# A minibinder for a prolyl-tRNA synthetase associated domain

Our starting design was a 92-residue minibinder that lay edge to edge with a strand of its target, a prolyl-tRNA synthetase associated domain-containing protein from Enterococcaceae. All structures and outcomes here came from a computational model, so they are plausible but untested predictions.

The target, possibly one domain of the full protein: MEQKQFVYAKLKEMNIGFQTVEHPAVYTIEEMKALDFPVHATVAKNLFLRNGNGKEHYLLVVEEEQEIDLKEVKTMIASSRLSFASQERLEKHLGLTKGAVSPFGLLNDKQNDVTVYVDSHLKEANVIGLHPNDNTATIFITFEQLLQFIKESNHEIHQLNFD

The starting binder: MLKGPKTGLSPEELAKALKILEKEMEKIFKEMGYKVKVEQTPDGVRIRPEKPIKSKSRKQQLFLLLSDAFDEVYYFPDGSIVVRLFDKKEKQ

This is the structural model for those sequences.
């Protein structure tokens, strides 16, 4: 089963309604913004991070326009040194490749080892655009549906307040 | 009560629901001023506008209407739209 089809099936099982746009693969933010979506959506970007000793992993779900300074984030989440996790770690924990990082990869975190942080700015979105673990589609869901998904994937939700 | 098919529809009940859905989609698009062809799928319908829907206000109106009425909506690059009947399965 393709990654996106698996995501759609899981959302259906969770009774989370969605609309999705199929499109050619996108590799950049500019390509993503050029897509002709049927609705104005806030695009979320997803950062998979690790701490200094590599034993802790974090998924940050952040409004696309938010600049990320890892030193600032380190303080906000009270972690040791932060860096982007390797492709190997991304595959191990979330079953994803770097071009398709999304919160839907939490379905693959069987040990619930990934700590999830969600940007509070996303609360103001009309709808949030996210890849369904596949960069050939974009799912549109609400902030509340995103939180429901994370909770039903057995992950605690931590909020980040940038300013 | 939200619109949706009942869980565990018989083949006959599904066929009736799909026929109703087909007609409702034709009616909705006609009222919006669009000529479409509607084809049944195994669990929904595919809507093919004769001409691409280019108006942003019409696209947004359609998005909101379909979002309110259906749990699963798919938009494809060829301009076609698929809606699926909601089939609630009991979780064990």
């Amino acid at each position: 089963m393709e990654q996106k089809q698996f995501v759609y099936a899981k959302l259906k099982e969770m009774n989370i309604g969605f609309q999705t746009v199929e499109h050619p693969a996108v590799y950049t933010i500019e390509e993503m913004k050029a897509l002709d979506f049927p609705v104005h959506a806030t695009v979320a970007k997803n950062l998979f991070l690790r701490n200094g000793n590599g034993k802790e992993h974090y998924l940050l779900v952040v409004e696309e326009e938010q600049e990320i300074d890892l030193k600032e984030v380190k303080t906000m989440i009270a972690s040791s040194r932060l860096s982007f996790a390797s492709q190997e770690r991304l595959e191990k924990h979330l079953g994803l490749t770097k071009g398709a990082v999304s919160p839907f990869g939490l379905l693959n975190d069987k040990q619930n080892d990934v700590t999830v942080y969600v940007d509070s700015h996303l609360k103001e979105a009309n709808v949030i655009g996210l890849h369904p673990n596949d960069n050939t589609a974009t799912i549109f869901i609400t902030f509340e549906q995103l939180l429901q998904f994370i909770k039903e994937s057995n992950h605690e939700i931590h909020q980040l307040n940038f300013d | 009560m939200l619109k949706g098919p009942k869980t565990g529809l018989s083949p006959e009940e599904l066929a009736k629901a799909l026929k109703i859905l087909e007609k409702e989609m034709e009616k909705i698009f006609k009222e919006m001023g669009y000529k479409v062809k509607v084809e049944q799928t195994p669990d929904g319908v595919r809507i093919r506008p004769e001409k691409p829907i280019k108006s942003k206000s019409r696209k947004q109106q359609l998005f909101l209407l379909l979002s309110d009425a259906f749990d699963e909506v798919y938009y494809f690059p060829d301009g076609s739209i698929v809606v699926r009947l909601f089939d609630k399965k009991e979780k064990q």

The binder's third strand, through D71, V73 and Y75, made backbone hydrogen bonds with target F18, T20 and E22. From the binder's second helix, F63 rested against target Q19, P38, V39 and F140, while K59 formed a salt bridge with target D36. Another salt bridge joined binder E72 to target K12.

At each step, a script made one or more substitutions in the best binder so far, which we will call the parent.

## Step 1: K6Y

We begin in a binder loop, where K6 had no lasting contact with the target. With tyrosine there, the design came out ahead in the prediction and became the parent.

The tyrosine made no steady contact either. Elsewhere, binder S67 gained a hydrogen bond to target Q19, and binder F86 settled against target N15 and G17. The effect may have been indirect, but the contacts did not show how it arose.

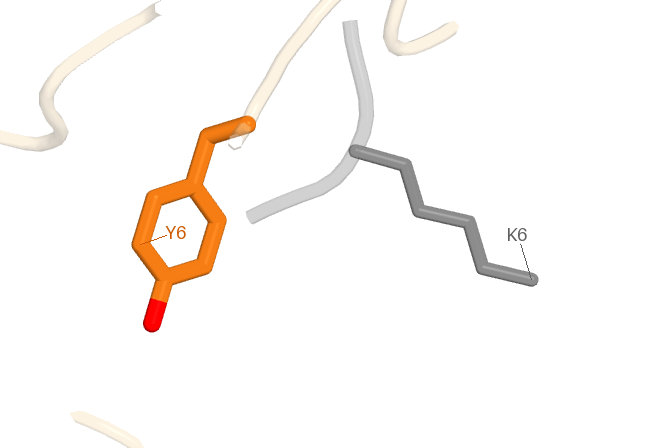
K6Y, with no target residue near enough to draw; close-ups show the old side chain in gray, the new in orange and target residues in blue. These views use one predicted model apiece and draw its polar contacts as dashes; the text counts only contacts that most of the models share.

## Step 2: Y74R

On the binder's pairing strand, Y74 lay against target Y8, F18 and T20. Arginine lowered computed binding, and the parent stayed.

R74 still reached Y8 and T20 but not F18, and the contacts gained in step 1 disappeared. A charged group was probably a poor match for this largely aromatic patch.

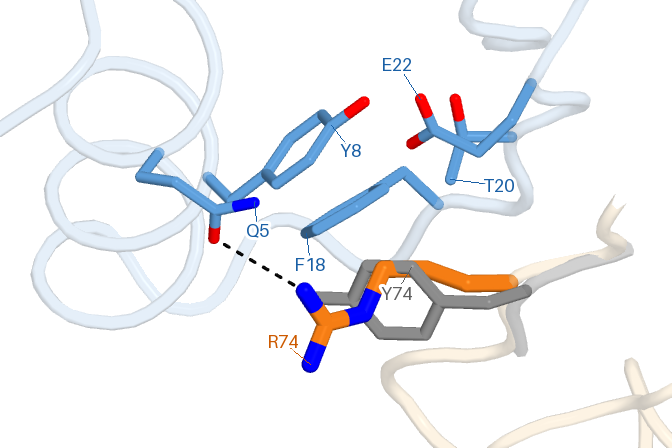
Y74R beside target Q5, Y8, F18, T20 and E22.

## Step 3: Y75F

Next door, binder Y75 hydrogen-bonded to target Q19 and packed against Q19 and V21, while its backbone paired with T20 and E22. Phenylalanine was predicted to be severely damaging and was dropped.

The model could no longer place the binder reliably. Since phenylalanine is tyrosine without the hydroxyl, the likely cause was the loss of that group's hydrogen bond to Q19.

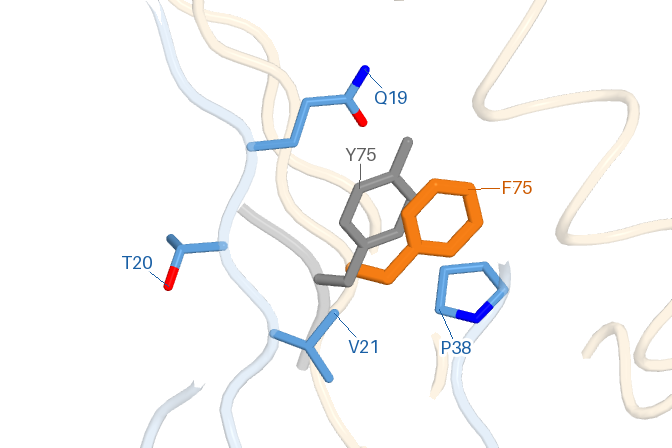
Y75F overlaid on the parent's pose, with target Q19, T20, V21 and P38.

## Step 4: K59M

In the binder's second helix, K59 paired its charge with target D36 and leaned on P38. Methionine was predicted to be tolerated, with no clear gain, so lysine stayed.

M59 kept the P38 contact without the salt bridge, and binder S67 and F86 lost some contacts. A slender, flexible side chain against the proline apparently mattered more than the charge.

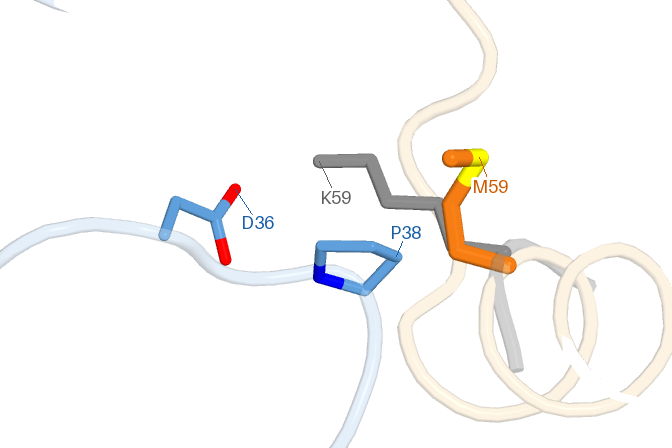
K59M near target D36 and P38.

## Step 5: Y74A

Here alanine replaced binder Y74, removing the ring that covered target Y8, F18 and T20. Computed binding stayed about level, and the parent was retained.

A74 only grazed T20. Binder F86 picked up a contact with F18, perhaps compensating, while S67 lost its bond to Q19. The ring seemed dispensable, which suggests that arginine's problem lay in what it brought to the patch.

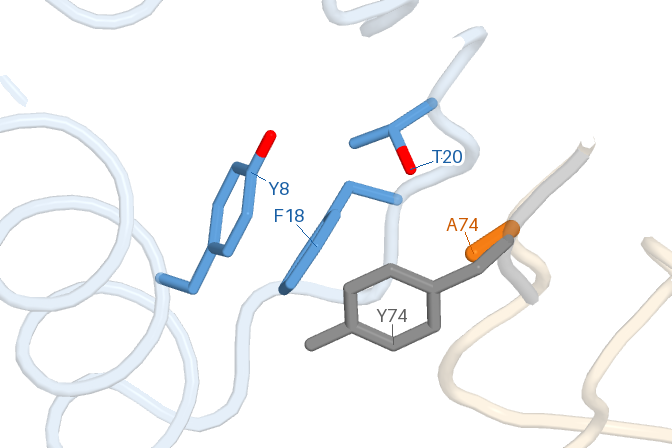
Y74A facing target Y8, F18 and T20.

## Step 6: F63H

Binder F63 nestled among target Q19, P38, V39 and F140, with a backbone hydrogen bond to Q19. Histidine made the design far less likely to bind, by the model, and was not kept.

No dependable binding arrangement emerged. Histidine is smaller and more polar than phenylalanine, and it probably suited this mostly hydrophobic pocket poorly.

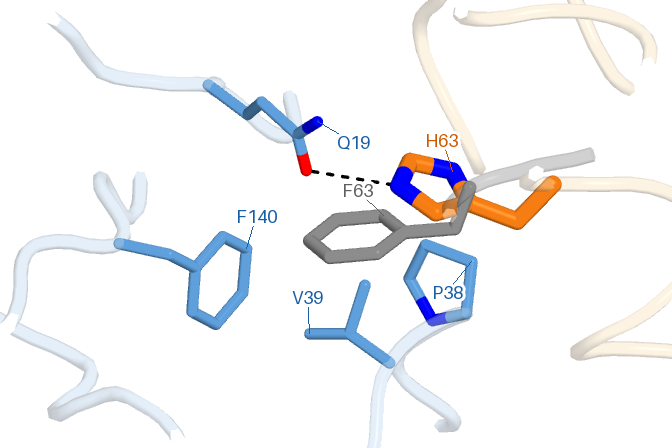
F63H among target Q19, P38, V39 and F140.

## Step 7: D71S+L85D+F86M

These three substitutions arrived together. Binder D71 paired its backbone with target F18, and in a binder loop, L85 brushed target K12 while F86 lay against K12, N15, I16 and G17. The combination was expected to be a stronger binder, and all three were carried forward.

S71 preserved the backbone bond, D85 had no steady contact, and M86 packed only against N15. Binder S67 lost its bond to Q19. This thinner set of contacts did not explain the gain, and no single substitution could be credited.

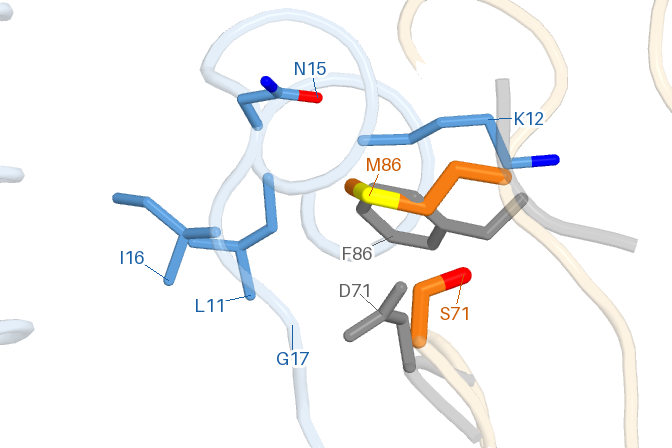
F86M and D71S, with target L11, K12, N15, I16 and G17.

## Step 8: K59R

Back at binder K59, which met target D36 and P38, arginine preserved the positive charge. The variant came out far behind in the prediction and was set aside.

Its position on the target was uncertain. Since uncharged methionine had been tolerated in the previous parent, shape was the likelier issue: arginine's broad, flat tip may not have fitted here.

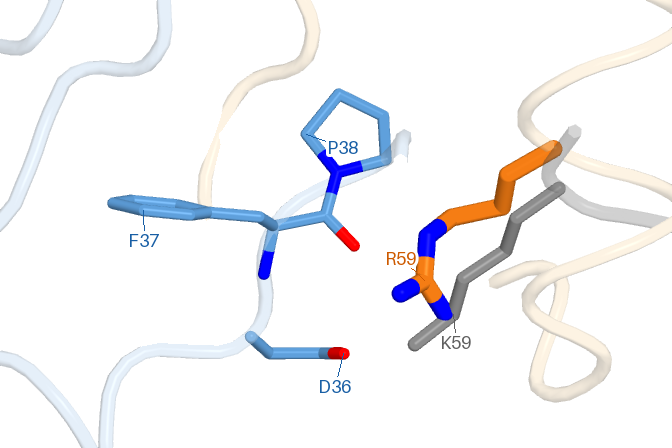
K59R superimposed on the parent's pose, with target D36, F37 and P38.

## Step 9: V73L

Binder V73 sat mid-strand, bonding through its backbone to target F18 and T20 and packing against Q19. With leucine, the design was expected to be a weaker binder, so valine remained.

L73 kept all those contacts, although binder F63 lost one it had in this parent with target V127. Valine branches close to the backbone and favors strands, and the larger leucine may have nudged the nearby helix.

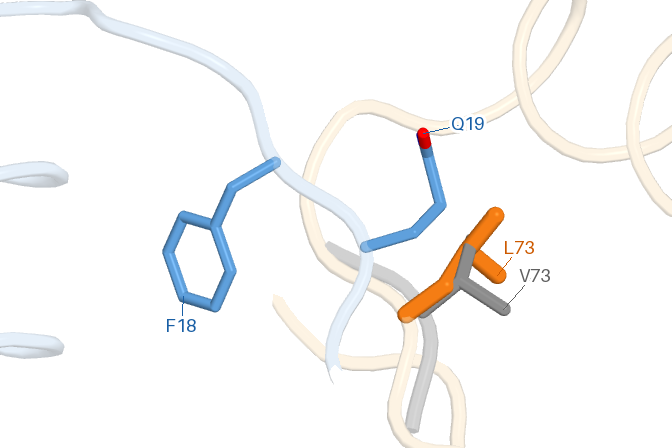
V73L next to target F18 and Q19.

## Step 10: Y75F

Phenylalanine was tried again at binder Y75, which in this parent hydrogen-bonded to target Q19 and packed against Q19, V21 and P38. Computed binding went down sharply, and the parent stood.

Once more the model found no convincing pose. The same result in two backgrounds strengthened the inference that this position needed a polar group for Q19.

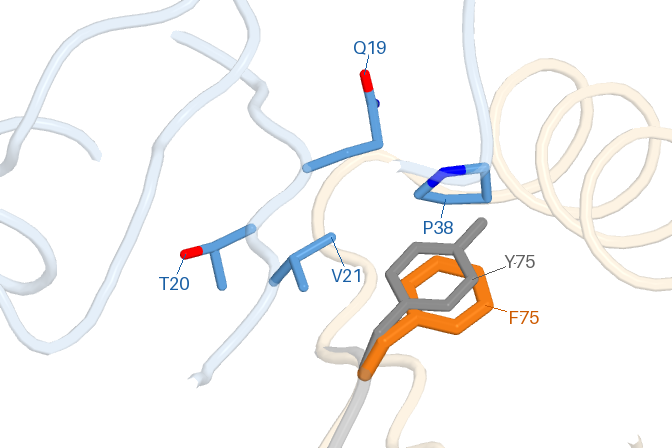
Y75F with target Q19, T20, V21 and P38.

## Step 11: L66E

Binder L66, in the second helix, made only glancing contact with target Q19. The model judged the glutamate variant much less likely to bind, and it went no further.

There was no trustworthy complex to inspect, and so light a contact hardly explained the loss. Leucine may have supported the binder's own packing, or the new charge may have been too buried beside the paired strands.

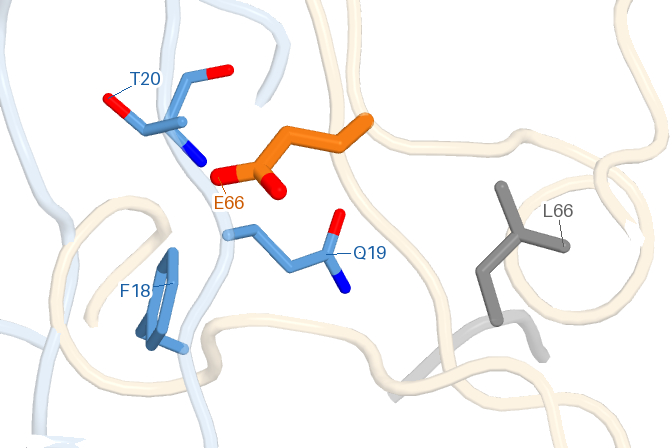
L66E laid onto the parent's pose, with target F18, Q19 and T20.

## Step 12: K59N+Y75V+D87P

This step changed binder K59, the partner of target D36 and P38; Y75, which touched target Q19, V21 and P38; and D87, which formed a salt bridge from the third helix to target K12. Together the substitutions were predicted to be highly damaging, and none was kept.

The binder had no well-defined placement. Valine cannot offer Q19 a side-chain hydrogen bond, asparagine shortens the reach toward P38, and proline can disturb a helix. Any of these could have contributed.

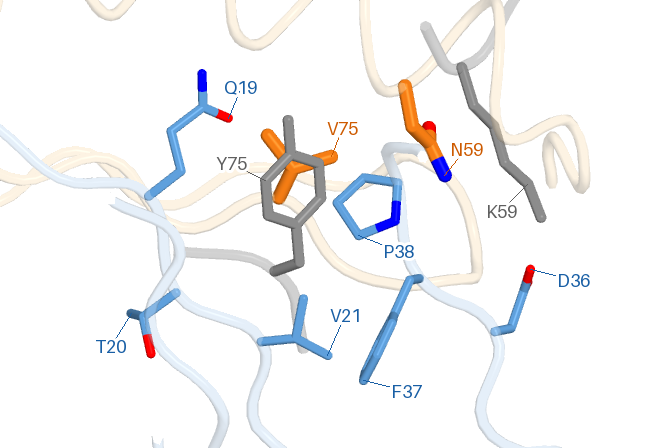
Y75V and K59N overlaid on the parent's pose, with target Q19, T20, V21, D36, F37 and P38.

## Step 13: Y74D

Aspartate now took the place of binder Y74, over target Y8, F18 and T20. This was expected to be a far weaker binder, leaving the parent in place.

The model did not settle on a pose. Because alanine had been tolerated earlier, the missing ring was unlikely to be the whole story. More probably, a charge was costly against this patch, and aspartate is also a poor strand former.

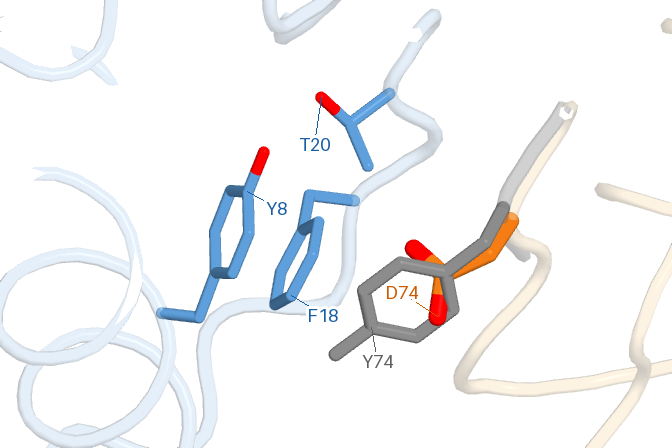
Y74D superimposed on the parent's pose, with target Y8, F18 and T20.

## Step 14: Y74R

Arginine returned in the current parent, again replacing the binder tyrosine that lay on target Y8, F18 and T20. It fell far behind in the prediction and was discarded.

This time R74 packed only against T20, having left both aromatic residues. Taken with aspartate, it suggested that the patch disfavored charge of either sign.

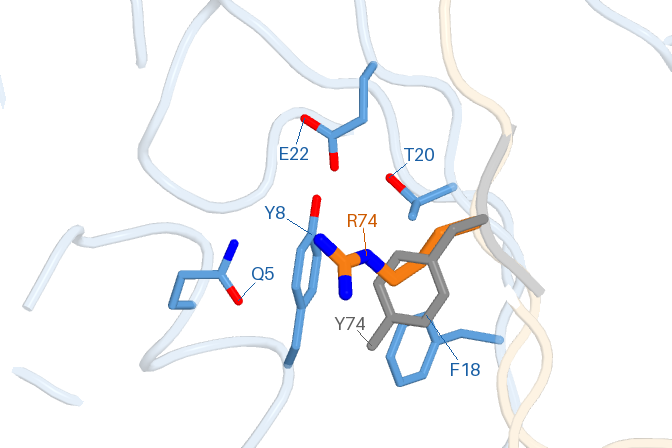
Y74R with target Q5, Y8, F18, T20 and E22.

## Step 15: Y75W

At binder Y75, with its hydrogen bond to target Q19 and its packing on Q19, V21 and P38, the next substitution was tryptophan. It was predicted to be advantageous, and this design became the parent.

W75 retained the Q19 hydrogen bond, the backbone pairing and the packing on V21 and P38. Binder Q60 gained a backbone bond with P38 and S67 regained its bond to Q19, while F63 lost touch with target V127. Tryptophan's ring NH can donate a hydrogen bond, as tyrosine can and phenylalanine and valine side chains cannot. Its broader ring may also have seated the helix better.

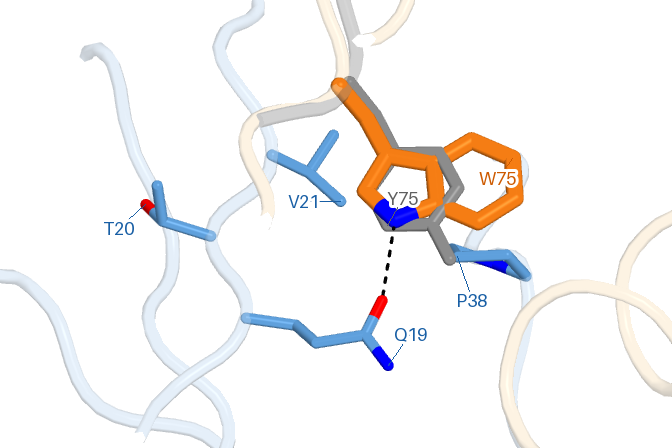
Y75W against target Q19, T20, V21 and P38.

## Step 16: S71D+V73I+Y74R

All three sites lay on the binder's pairing strand. S71 bonded to target F18, V73 bonded to F18 and T20 and touched Q19, and Y74 covered Y8, F18 and T20. Computed binding went down, and the parent was kept.

D71 and I73 preserved their predecessors' contacts, but R74 merely skimmed target Q5, Y8, T20 and E22. Binder E72 lost its salt bridge to target K12, which M86 now touched. Arginine was the natural suspect given its history, though the substitutions were not separated.

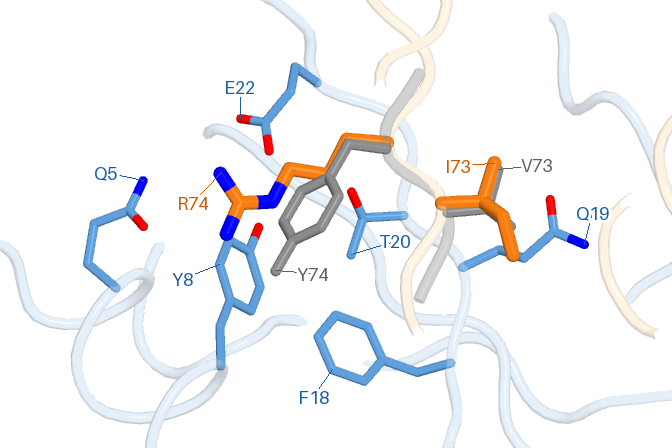
V73I and Y74R, with target Q5, Y8, F18, Q19, T20 and E22.

## Step 17: M86F

In this parent, binder M86 had no persistent target contact from its loop. Restoring phenylalanine left computed binding essentially unchanged, so methionine stayed.

F86 made no steady contact either. This hinted that the gain in step 7 owed little to methionine, although the background had since changed.

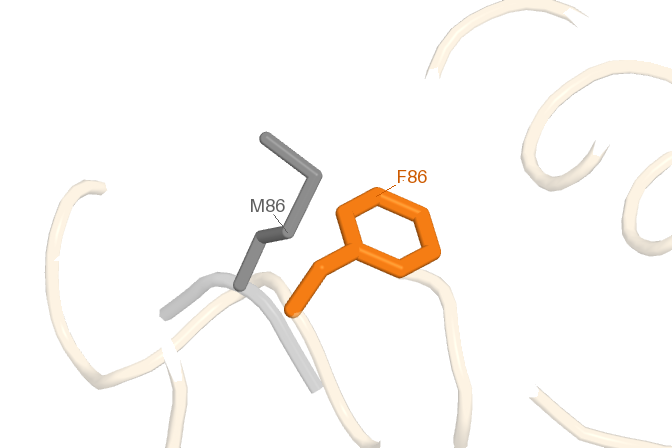
M86F, with no target residue close enough to be shown.

## The resulting design

The best design overall came from step 15 and carried K6Y+D71S+Y75W+L85D+F86M. It came out far ahead of the start in the prediction, with a confidently modelled interface.

Its sequence: MLKGPYTGLSPEELAKALKILEKEMEKIFKEMGYKVKVEQTPDGVRIRPEKPIKSKSRKQQLFLLLSDAFSEVYWFPDGSIVVRDMDKKEKQ

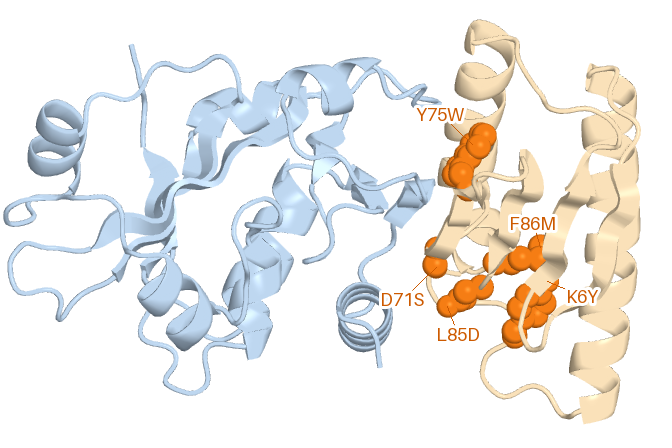
The whole final complex, with the target in pale blue, the binder in pale orange and side chains that differ from the start as orange spheres.

## What this target wants

The predictions favored a binder strand pairing with target F18, T20 and E22 through positions 71, 73 and 75, with a helix packed alongside. At binder position 75, they favored an aromatic side chain able to hydrogen-bond to target Q19: tryptophan did best, then tyrosine, while phenylalanine fared badly. At 63, they preferred phenylalanine to histidine against target P38, V39 and F140. At 73, valine beat leucine.

Binder position 59 accepted slender lysine or methionine against target P38, and position 74 accepted uncharged tyrosine or alanine beside target Y8 and F18. The predictions argued against arginine at 59, charge of either sign at 74 and glutamate in place of L66. Finally, tyrosine at binder position 6 was favored without any steady target contact, so residues outside the interface also deserve a look.